Reshaping a nanobody against a family 2 GPCR domain

The target, a G-protein coupled receptor family 2 profile 1 domain-containing protein from Percomorphaceae: MSCNASNPEVQQKNREIVRRKILDNQYKCFEKINRDPPYNKSGLYCSRNWDGWLCWEDTPAGTYTFQNCPNYFDDFDPTEKATKYCGEDGQWFRHPDTNRTWSNYTLCNENTKAKLKVIYEISLF

The starting nanobody: QVQLQESGGGLVQPGGSLRLSCAASGSTISNHEVGWYRQVPGKERELVATIDSEGDPLFADSARGRFTISRGNAKNTVYLQMNNLKPEDTAVYYCWSVDNEDQTGPTWGQGTQVTVSS

Predicted starting complex, target first:
């Protein structure tokens, strides 16, 4: 059994590893945003952006867009989908509680939580 | 929109020190992630250091132990203290910031030249 997971120095290094992954993806996103050609379709759309974890492409108004969940956290399932809604007005969805643009990551750890709960229940027998 | 202005670059001998400043105007950057990239001609920009809105720094391996990064929020400025400079630190240093809350694209400064040479 390793004691390293509870060690403050190990916890700090793990946070730095995650933060490096996010910064790498942020940089790649902004490079892609700058390199990709202008939106070439008619009609309203939401502009490509970085939401803090994932890079989102130009998206037609009134549509959802999807991509795999990021691999930043141990409890995220990268085969699940994060989603983002582009409103009919060409503005990314804003969460009503914060009035800030919001992407839906709620499915990313839903299966991991359920899986861990089932494993725990089984181990009691 | 925030505008960034770097200062503090220059010519320094190996082993010397410089302090770079990234002064922001147009908007506050106290809640931004702010950092420094550097670029040698013909190469891509590379991360040097960042500081998040909570004041937690992150350093590239080449900078760890030699550089420190800090906020002067009263002056709307971020500083990079560079110690024990080496010839391979010669580059143009760019400040950048990202608004964690609005998630608009990064703002880059114009860059400041750092030259480490005897």
């Amino acid at each position: 059994m390793s004691c390293n997971a509870s060690n403050p120095e190990v916890q700090q290094k793990n946070r730095e590893i995650v933060r490096r992954k996010i910064l790498d993806n942020q940089y790649k996103c902004f490079e892609k945003i700058n390199r990709d050609p202008p939106y070439n379709k008619s009609g309203l759309y939401c502009s490509r952006n970085w939401d803090g974890w994932l890079c989102w492409e130009d998206t037609p108004a009134g549509t959802y867009t999807f991509q795999n969940c990021p691999n930043y956290f141990d409890d995220f399932d990268p085969t699940e989908k994060a989603t983002k809604y582009c409103g009919e007005d060409g503005q990314w969805f804003r969460h009503p509680d914060t009035n800030r643009t919001w992407s839906n990551y709620t499915l990313c750890n839903e299966n991991t939580k359920a899986k861990l709960k089932v494993i725990y229940e089984i181990s009691l027998f | 929109q925030v505008q960034l202005q770097e200062s503090g670059g220059g010519l320094v001998q190996p082993g010397g020190s410089l302090r770079l400043s990234c002064a922001a105007s147009g908007s506050t950057i106290s809640n931004h992630e702010v950092g420094w990239y550097r670029q040698v001609p013909g190469k891509e920009r590379e991360l040097v250091a960042t500081i998040d809105s909570e004041g937690d720094p992150l350093f590239a391996d080449s900078a760890r132990g030699r550089f420190t990064i800090s906020r002067g929020n009263a002056k709307n400025t971020v500083y990079l203290q560079m110690n024990n400079l080496k010839p391979e630190d010669t580059a143009v240093y760019y400040c950048w910031s990202v608004d964690n809350e609005d998630q608009t694209g990064p703002t880059w400064g114009q860059g400041t030249q750092v030259t480490v040479s005897s």

The site combines a helical face of the target, bearing Glu16, Arg19, Arg20, Leu23, Tyr27 and Phe30, with loops around Trp50 and Arg100. The nanobody's CDR2 lies along Arg19 and Arg20, its framework residues Tyr37 and Trp108 rest against Tyr27, and its CDR3 reaches Phe30 and Arg100. Numbering is sequential along each chain, with no antibody scheme.

All structures and binding changes here are computed from predicted interfaces rather than measured. Each round alters the template, the best design so far, and is compared with it. Substitutions are always in the nanobody.

Round 1 tries Ile51→Gln in CDR2, and predicted binding is essentially unchanged. Neither side chain holds a lasting contact with the target. Elsewhere, the nanobody's Gln103 gains hydrogen bonds to the target's Asn49 and Lys84 while Trp96 leaves the target's Leu23, for no net benefit. Ile51 stays.

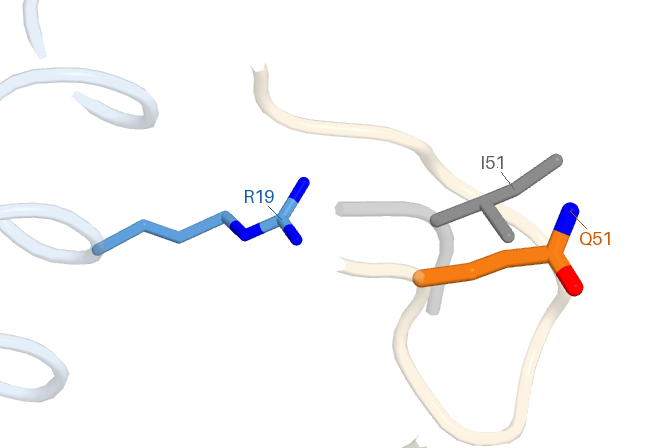
Ile51→Gln near the target's Arg19, with the old side chain in gray, the new one in orange and target residues in blue. Dashes in these pictures mark polar contacts in a single prediction; the description keeps to bonds found in a majority of the models.

Round 2, Phe59→Leu/Gln103→Lys, is predicted to weaken binding. In CDR2, position 59 loses its backbone hydrogen bond to the target's Arg20. In CDR3, lysine only grazes the target, as glutamine did, and the nanobody shifts on the site. Either change could be responsible, and both are dropped.

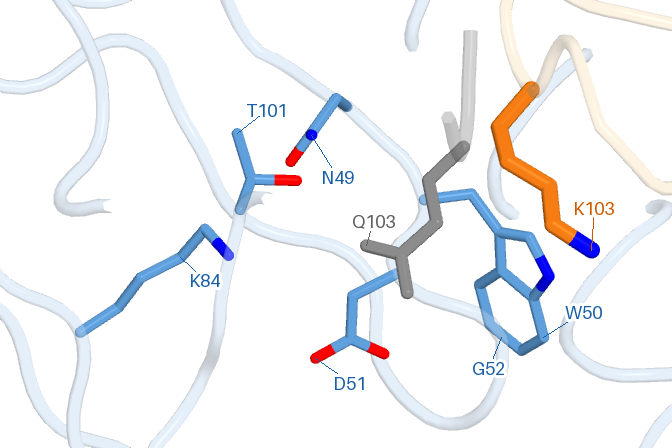
Gln103→Lys with the target's Asn49, Trp50, Lys84 and Thr101.

With Leu58→Thr in round 3, predicted affinity decreases. This CDR2 leucine nestles against the target's Glu16, Arg19 and Arg20, whose side chains offer carbon stems beneath their charged tips. Threonine trades that packing for a hydrogen bond to Arg19, and neighboring Pro57 loses its backbone bond to the same arginine. Nonpolar coverage seems worth more here, and leucine remains.

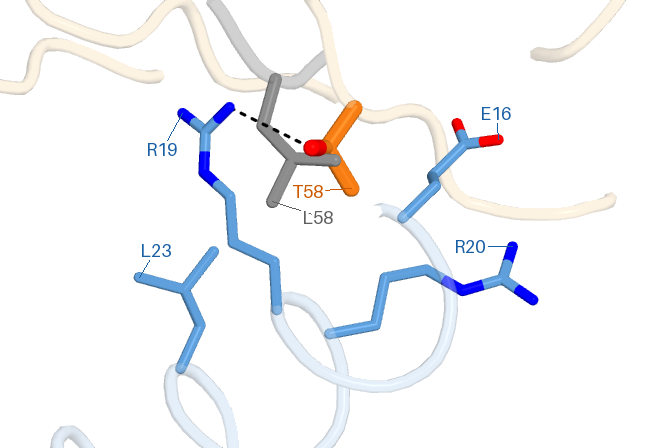
Leu58→Thr with the target's Glu16, Arg19, Arg20 and Leu23.

Round 4 makes Thr50→Asn in CDR2 and scores level with the template. Both residues hydrogen-bond to the target's Arg19 and lean on Leu23, so either small polar side chain appears adequate. The template keeps threonine.

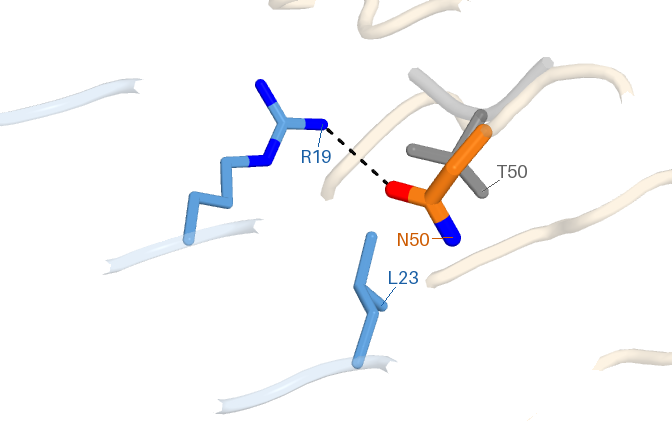
Thr50→Asn with the target's Arg19 and Leu23.

Asp52→Asn, in round 5, leaves predicted affinity about the same. This CDR2 position gives up its salt bridge to the target's Arg19 but still lies against it. Contacts with the target's Glu16 also lapse, while the nanobody's Trp96 gains packing against Gln26 and Phe30. The charge appears dispensable, but the substitution is not adopted.

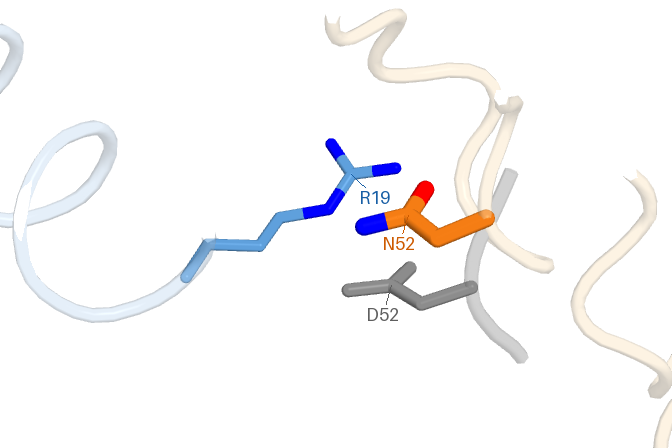
Asp52→Asn beside the target's Arg19.

Round 6 introduces Leu58→Lys, and predicted binding is far weaker. The leucine's packing gives way to a complex that cannot be placed reliably. A plausible reason is that lysine, besides replacing a compact nonpolar group, brings positive charge to the target's Arg19 and Arg20. The template stands.

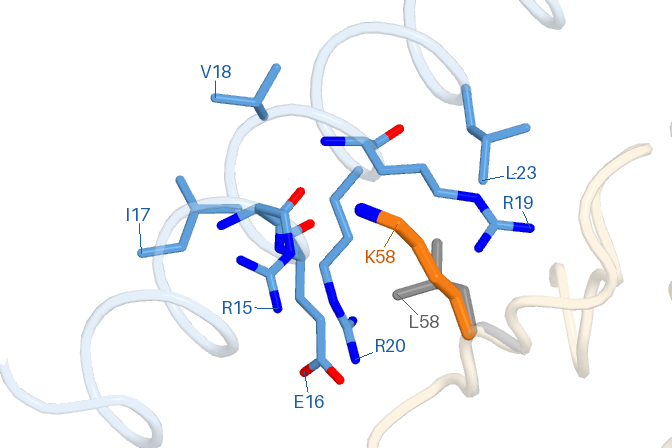
Leu58→Lys, with the variant overlaid on the earlier pose, near the target's Glu16, Arg19, Arg20 and Leu23.

In round 7, Thr104→Pro in CDR3 is predicted to strengthen binding. Threonine brushes the target's Phe30, and proline lightly touches Ile33, Arg48 and Asn49 as well. Such faint contacts hardly explain the gain, though proline restricts the backbone and may hold the loop in a useful shape. This variant becomes the template.

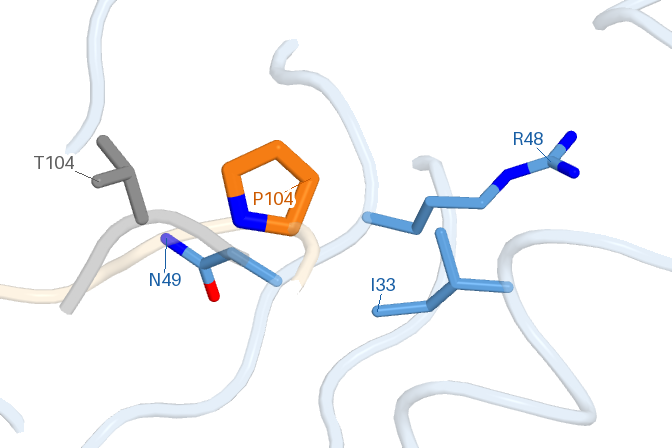
Thr104→Pro, with the old nanobody overlaid on the new pose, near the target's Ile33, Arg48 and Asn49.

Round 8, Asp52→Met, scores below the template. Methionine stays against the target's Arg19 without the salt bridge. Since asparagine lost that bridge at no clear cost, the likelier problem is a longer, nonpolar side chain beside the arginine. Methionine is set aside.

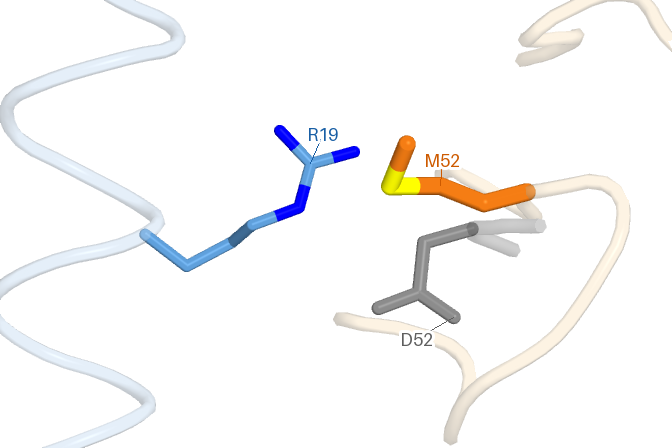
Asp52→Met beside the target's Arg19.

Round 9 brings Gly105→Thr to CDR3, and predicted affinity increases. Glycine skims the target's Phe30 and threonine makes no persistent contact, so the effect looks indirect, perhaps through a less flexible loop. The nanobody's Asp102 leaves the target's Asn49 and Asp51 to form a salt bridge with Arg94 and settle against Arg100. In CDR1, Glu33 gains a hydrogen bond to the target's Gln26. Thr105 is carried forward.

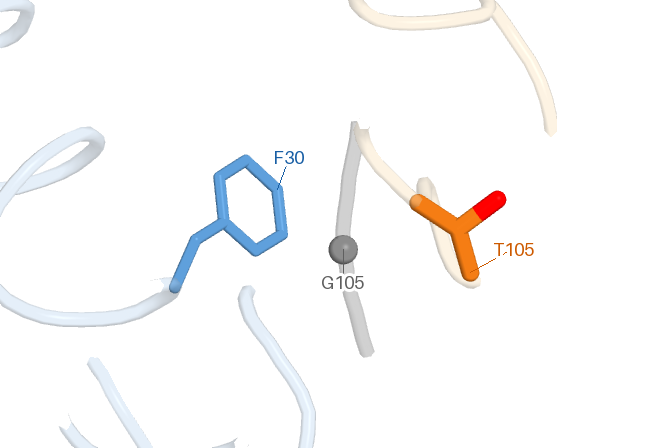
Gly105→Thr near the target's Phe30.

Asp102→Trp/Pro104→Val, in round 10, is predicted to weaken binding greatly. In the template's CDR3, Asp102 pairs with the target's Arg94 and hydrogen-bonds to the backbone of Thr101, while Pro104 now sits against Phe30 and Trp50. The variant yields no dependable binding geometry. It removes both an acid and a backbone constraint, so their effects cannot be separated, and neither change is kept.

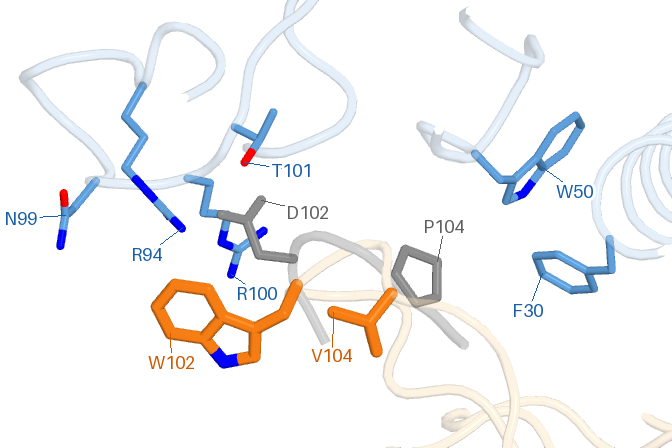
Asp102→Trp/Pro104→Val with the target's Phe30, Trp50, Arg94, Arg100 and Thr101.

Round 11 tests Asn100→Glu in CDR3, and predicted binding is weaker. An acid might seem suited to the target's nearby Arg100, but glutamate, like asparagine, only just reaches it. The contacts do not explain the loss, and Asn100 stays.

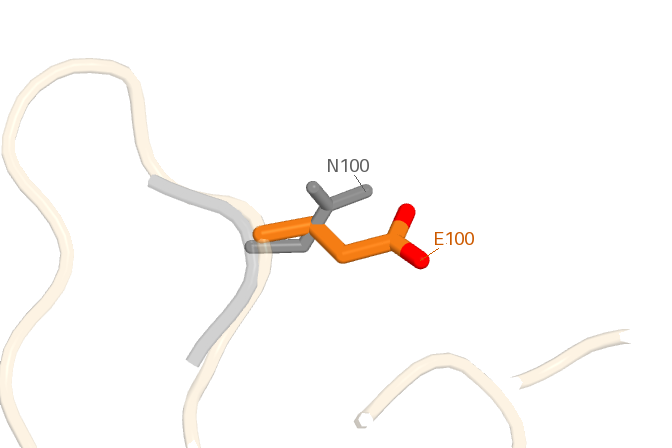
Asn100→Glu, with no target residue close enough to be drawn.

In round 12, Phe59→Asn/Pro106→Met scores above the template. Asn59 preserves the CDR2 backbone hydrogen bond to the target's Arg20, and Met106 takes over proline's place against Phe30 in CDR3. Methionine's flexible side chain may fit that ring better, but the contacts are unchanged and neither substitution is tested alone. Both enter the template.

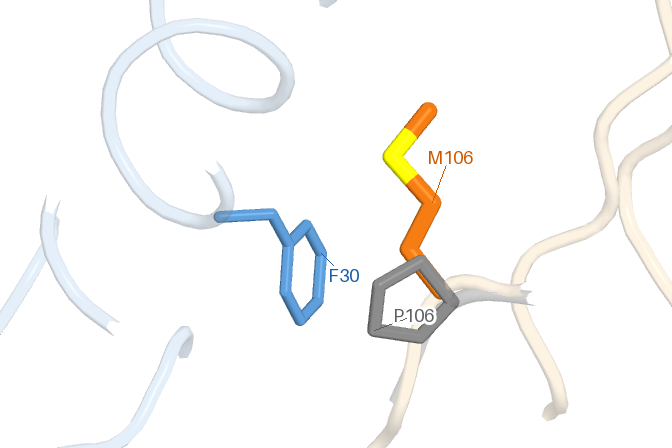
Pro106→Met beside the target's Phe30.

Round 13 combines Asp52→Asn/Trp96→Tyr, and predicted binding is stronger. Asn52 again lies against the target's Arg19 without a salt bridge. At the base of CDR3, tyrosine has only the glancing contact with the target's Leu23 and Gln26 that tryptophan had. Asn52 alone made no difference on an earlier template, which hints at Tyr96 or the combination, though the contacts offer no explanation. Both are retained.

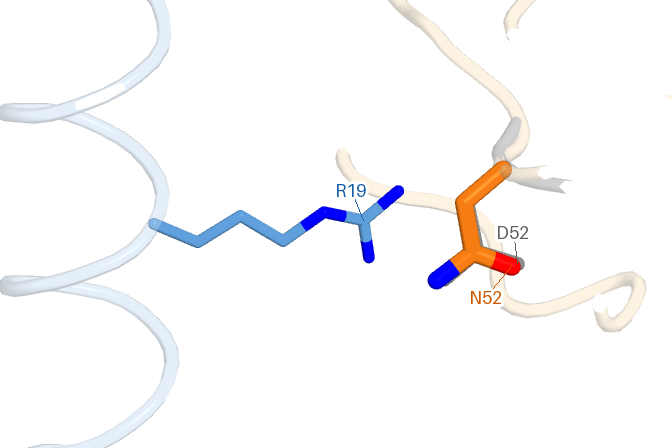
Asp52→Asn beside the target's Arg19.

With Asn52→Asp/Pro57→Trp in round 14, predicted affinity holds roughly steady. The restored aspartate rests against the target's Arg19 without re-forming the salt bridge. Further along CDR2, Trp57 lacks proline's backbone hydrogen bond to Arg19 and makes little use of its large ring. The template is unchanged.

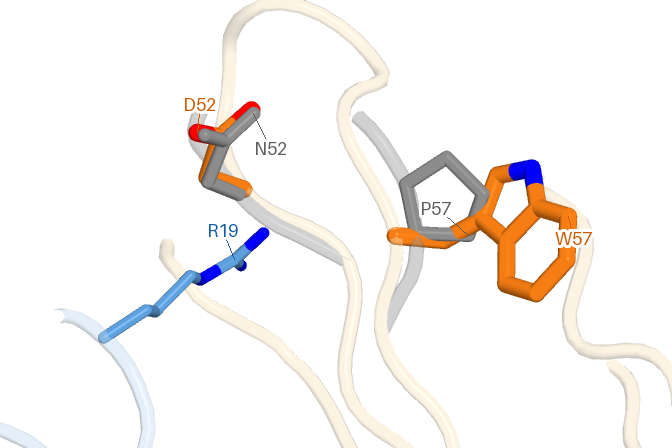
Asn52→Asp/Pro57→Trp beside the target's Arg19.

Round 15 makes Tyr96→Phe/Asp102→Tyr, both in CDR3, and predicted affinity decreases sharply. Phe96 loses even tyrosine's light contact. Tyr102 lies against the target's Arg94 and Arg100 and keeps a backbone hydrogen bond to Thr101, but cannot form the salt bridge. The nanobody's Pro104 also comes away from the target's Phe30 and Trp50. Together with round 10, this suggests that an aromatic ring is a poor replacement for Asp102, although each test includes a second change. The pair is discarded.

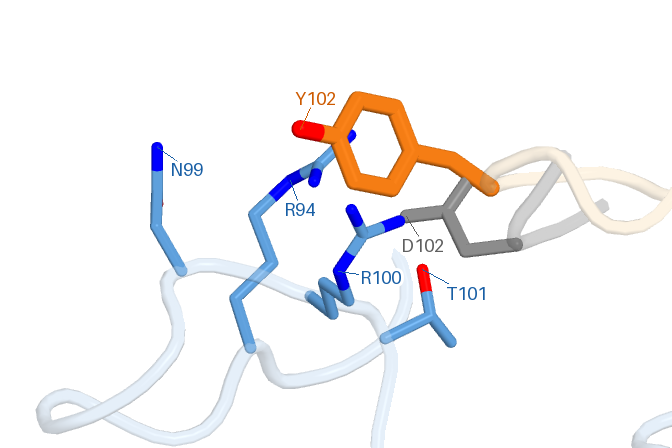
Asp102→Tyr with the target's Arg94, Asn99, Arg100 and Thr101.

The best design overall comes from round 13 and carries Asp52→Asn/Phe59→Asn/Trp96→Tyr/Thr104→Pro/Gly105→Thr/Pro106→Met. Its interface is modelled with confidence, and its predicted binding is far stronger than that of the starting nanobody.

The final sequence: QVQLQESGGGLVQPGGSLRLSCAASGSTISNHEVGWYRQVPGKERELVATINSEGDPLNADSARGRFTISRGNAKNTVYLQMNNLKPEDTAVYYCYSVDNEDQPTMTWGQGTQVTVSS

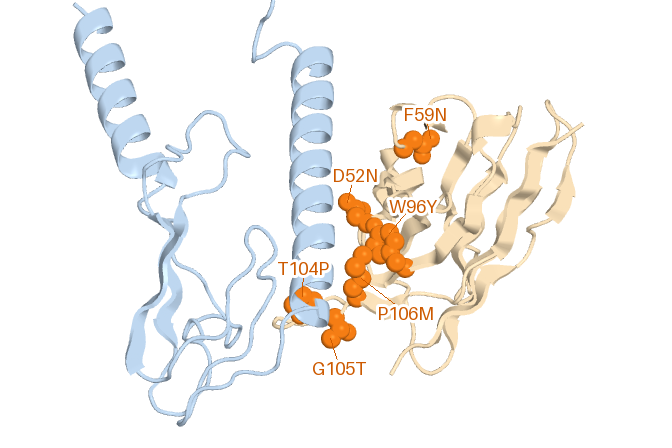
The final complex, with the target in pale blue, the nanobody in pale orange and side chains that differ from the start as orange spheres.

Along the target's Glu16, Arg19 and Arg20, the predictions favor nonpolar packing from the nanobody's Leu58, backbone hydrogen bonds from CDR2, and small polar side chains at positions 50 and 52, which need no charge. Framework contacts, never varied here, complete the helical face: Asp61 and Arg64 pair with the target's Arg20 and Glu16, and Tyr37, Arg45 and Trp108 cover its Tyr27.

In CDR3, the favored arrangement is an acid at 102 facing the target's Arg94, a Pro104 and Thr105 segment that probably steadies the loop, and nonpolar side chains at 98, 104 and 106 around the target's Phe30. The predictions argue against threonine and especially lysine at 58, methionine at 52, glutamate at 100 and, with less certainty about the cause, aromatic rings at 102.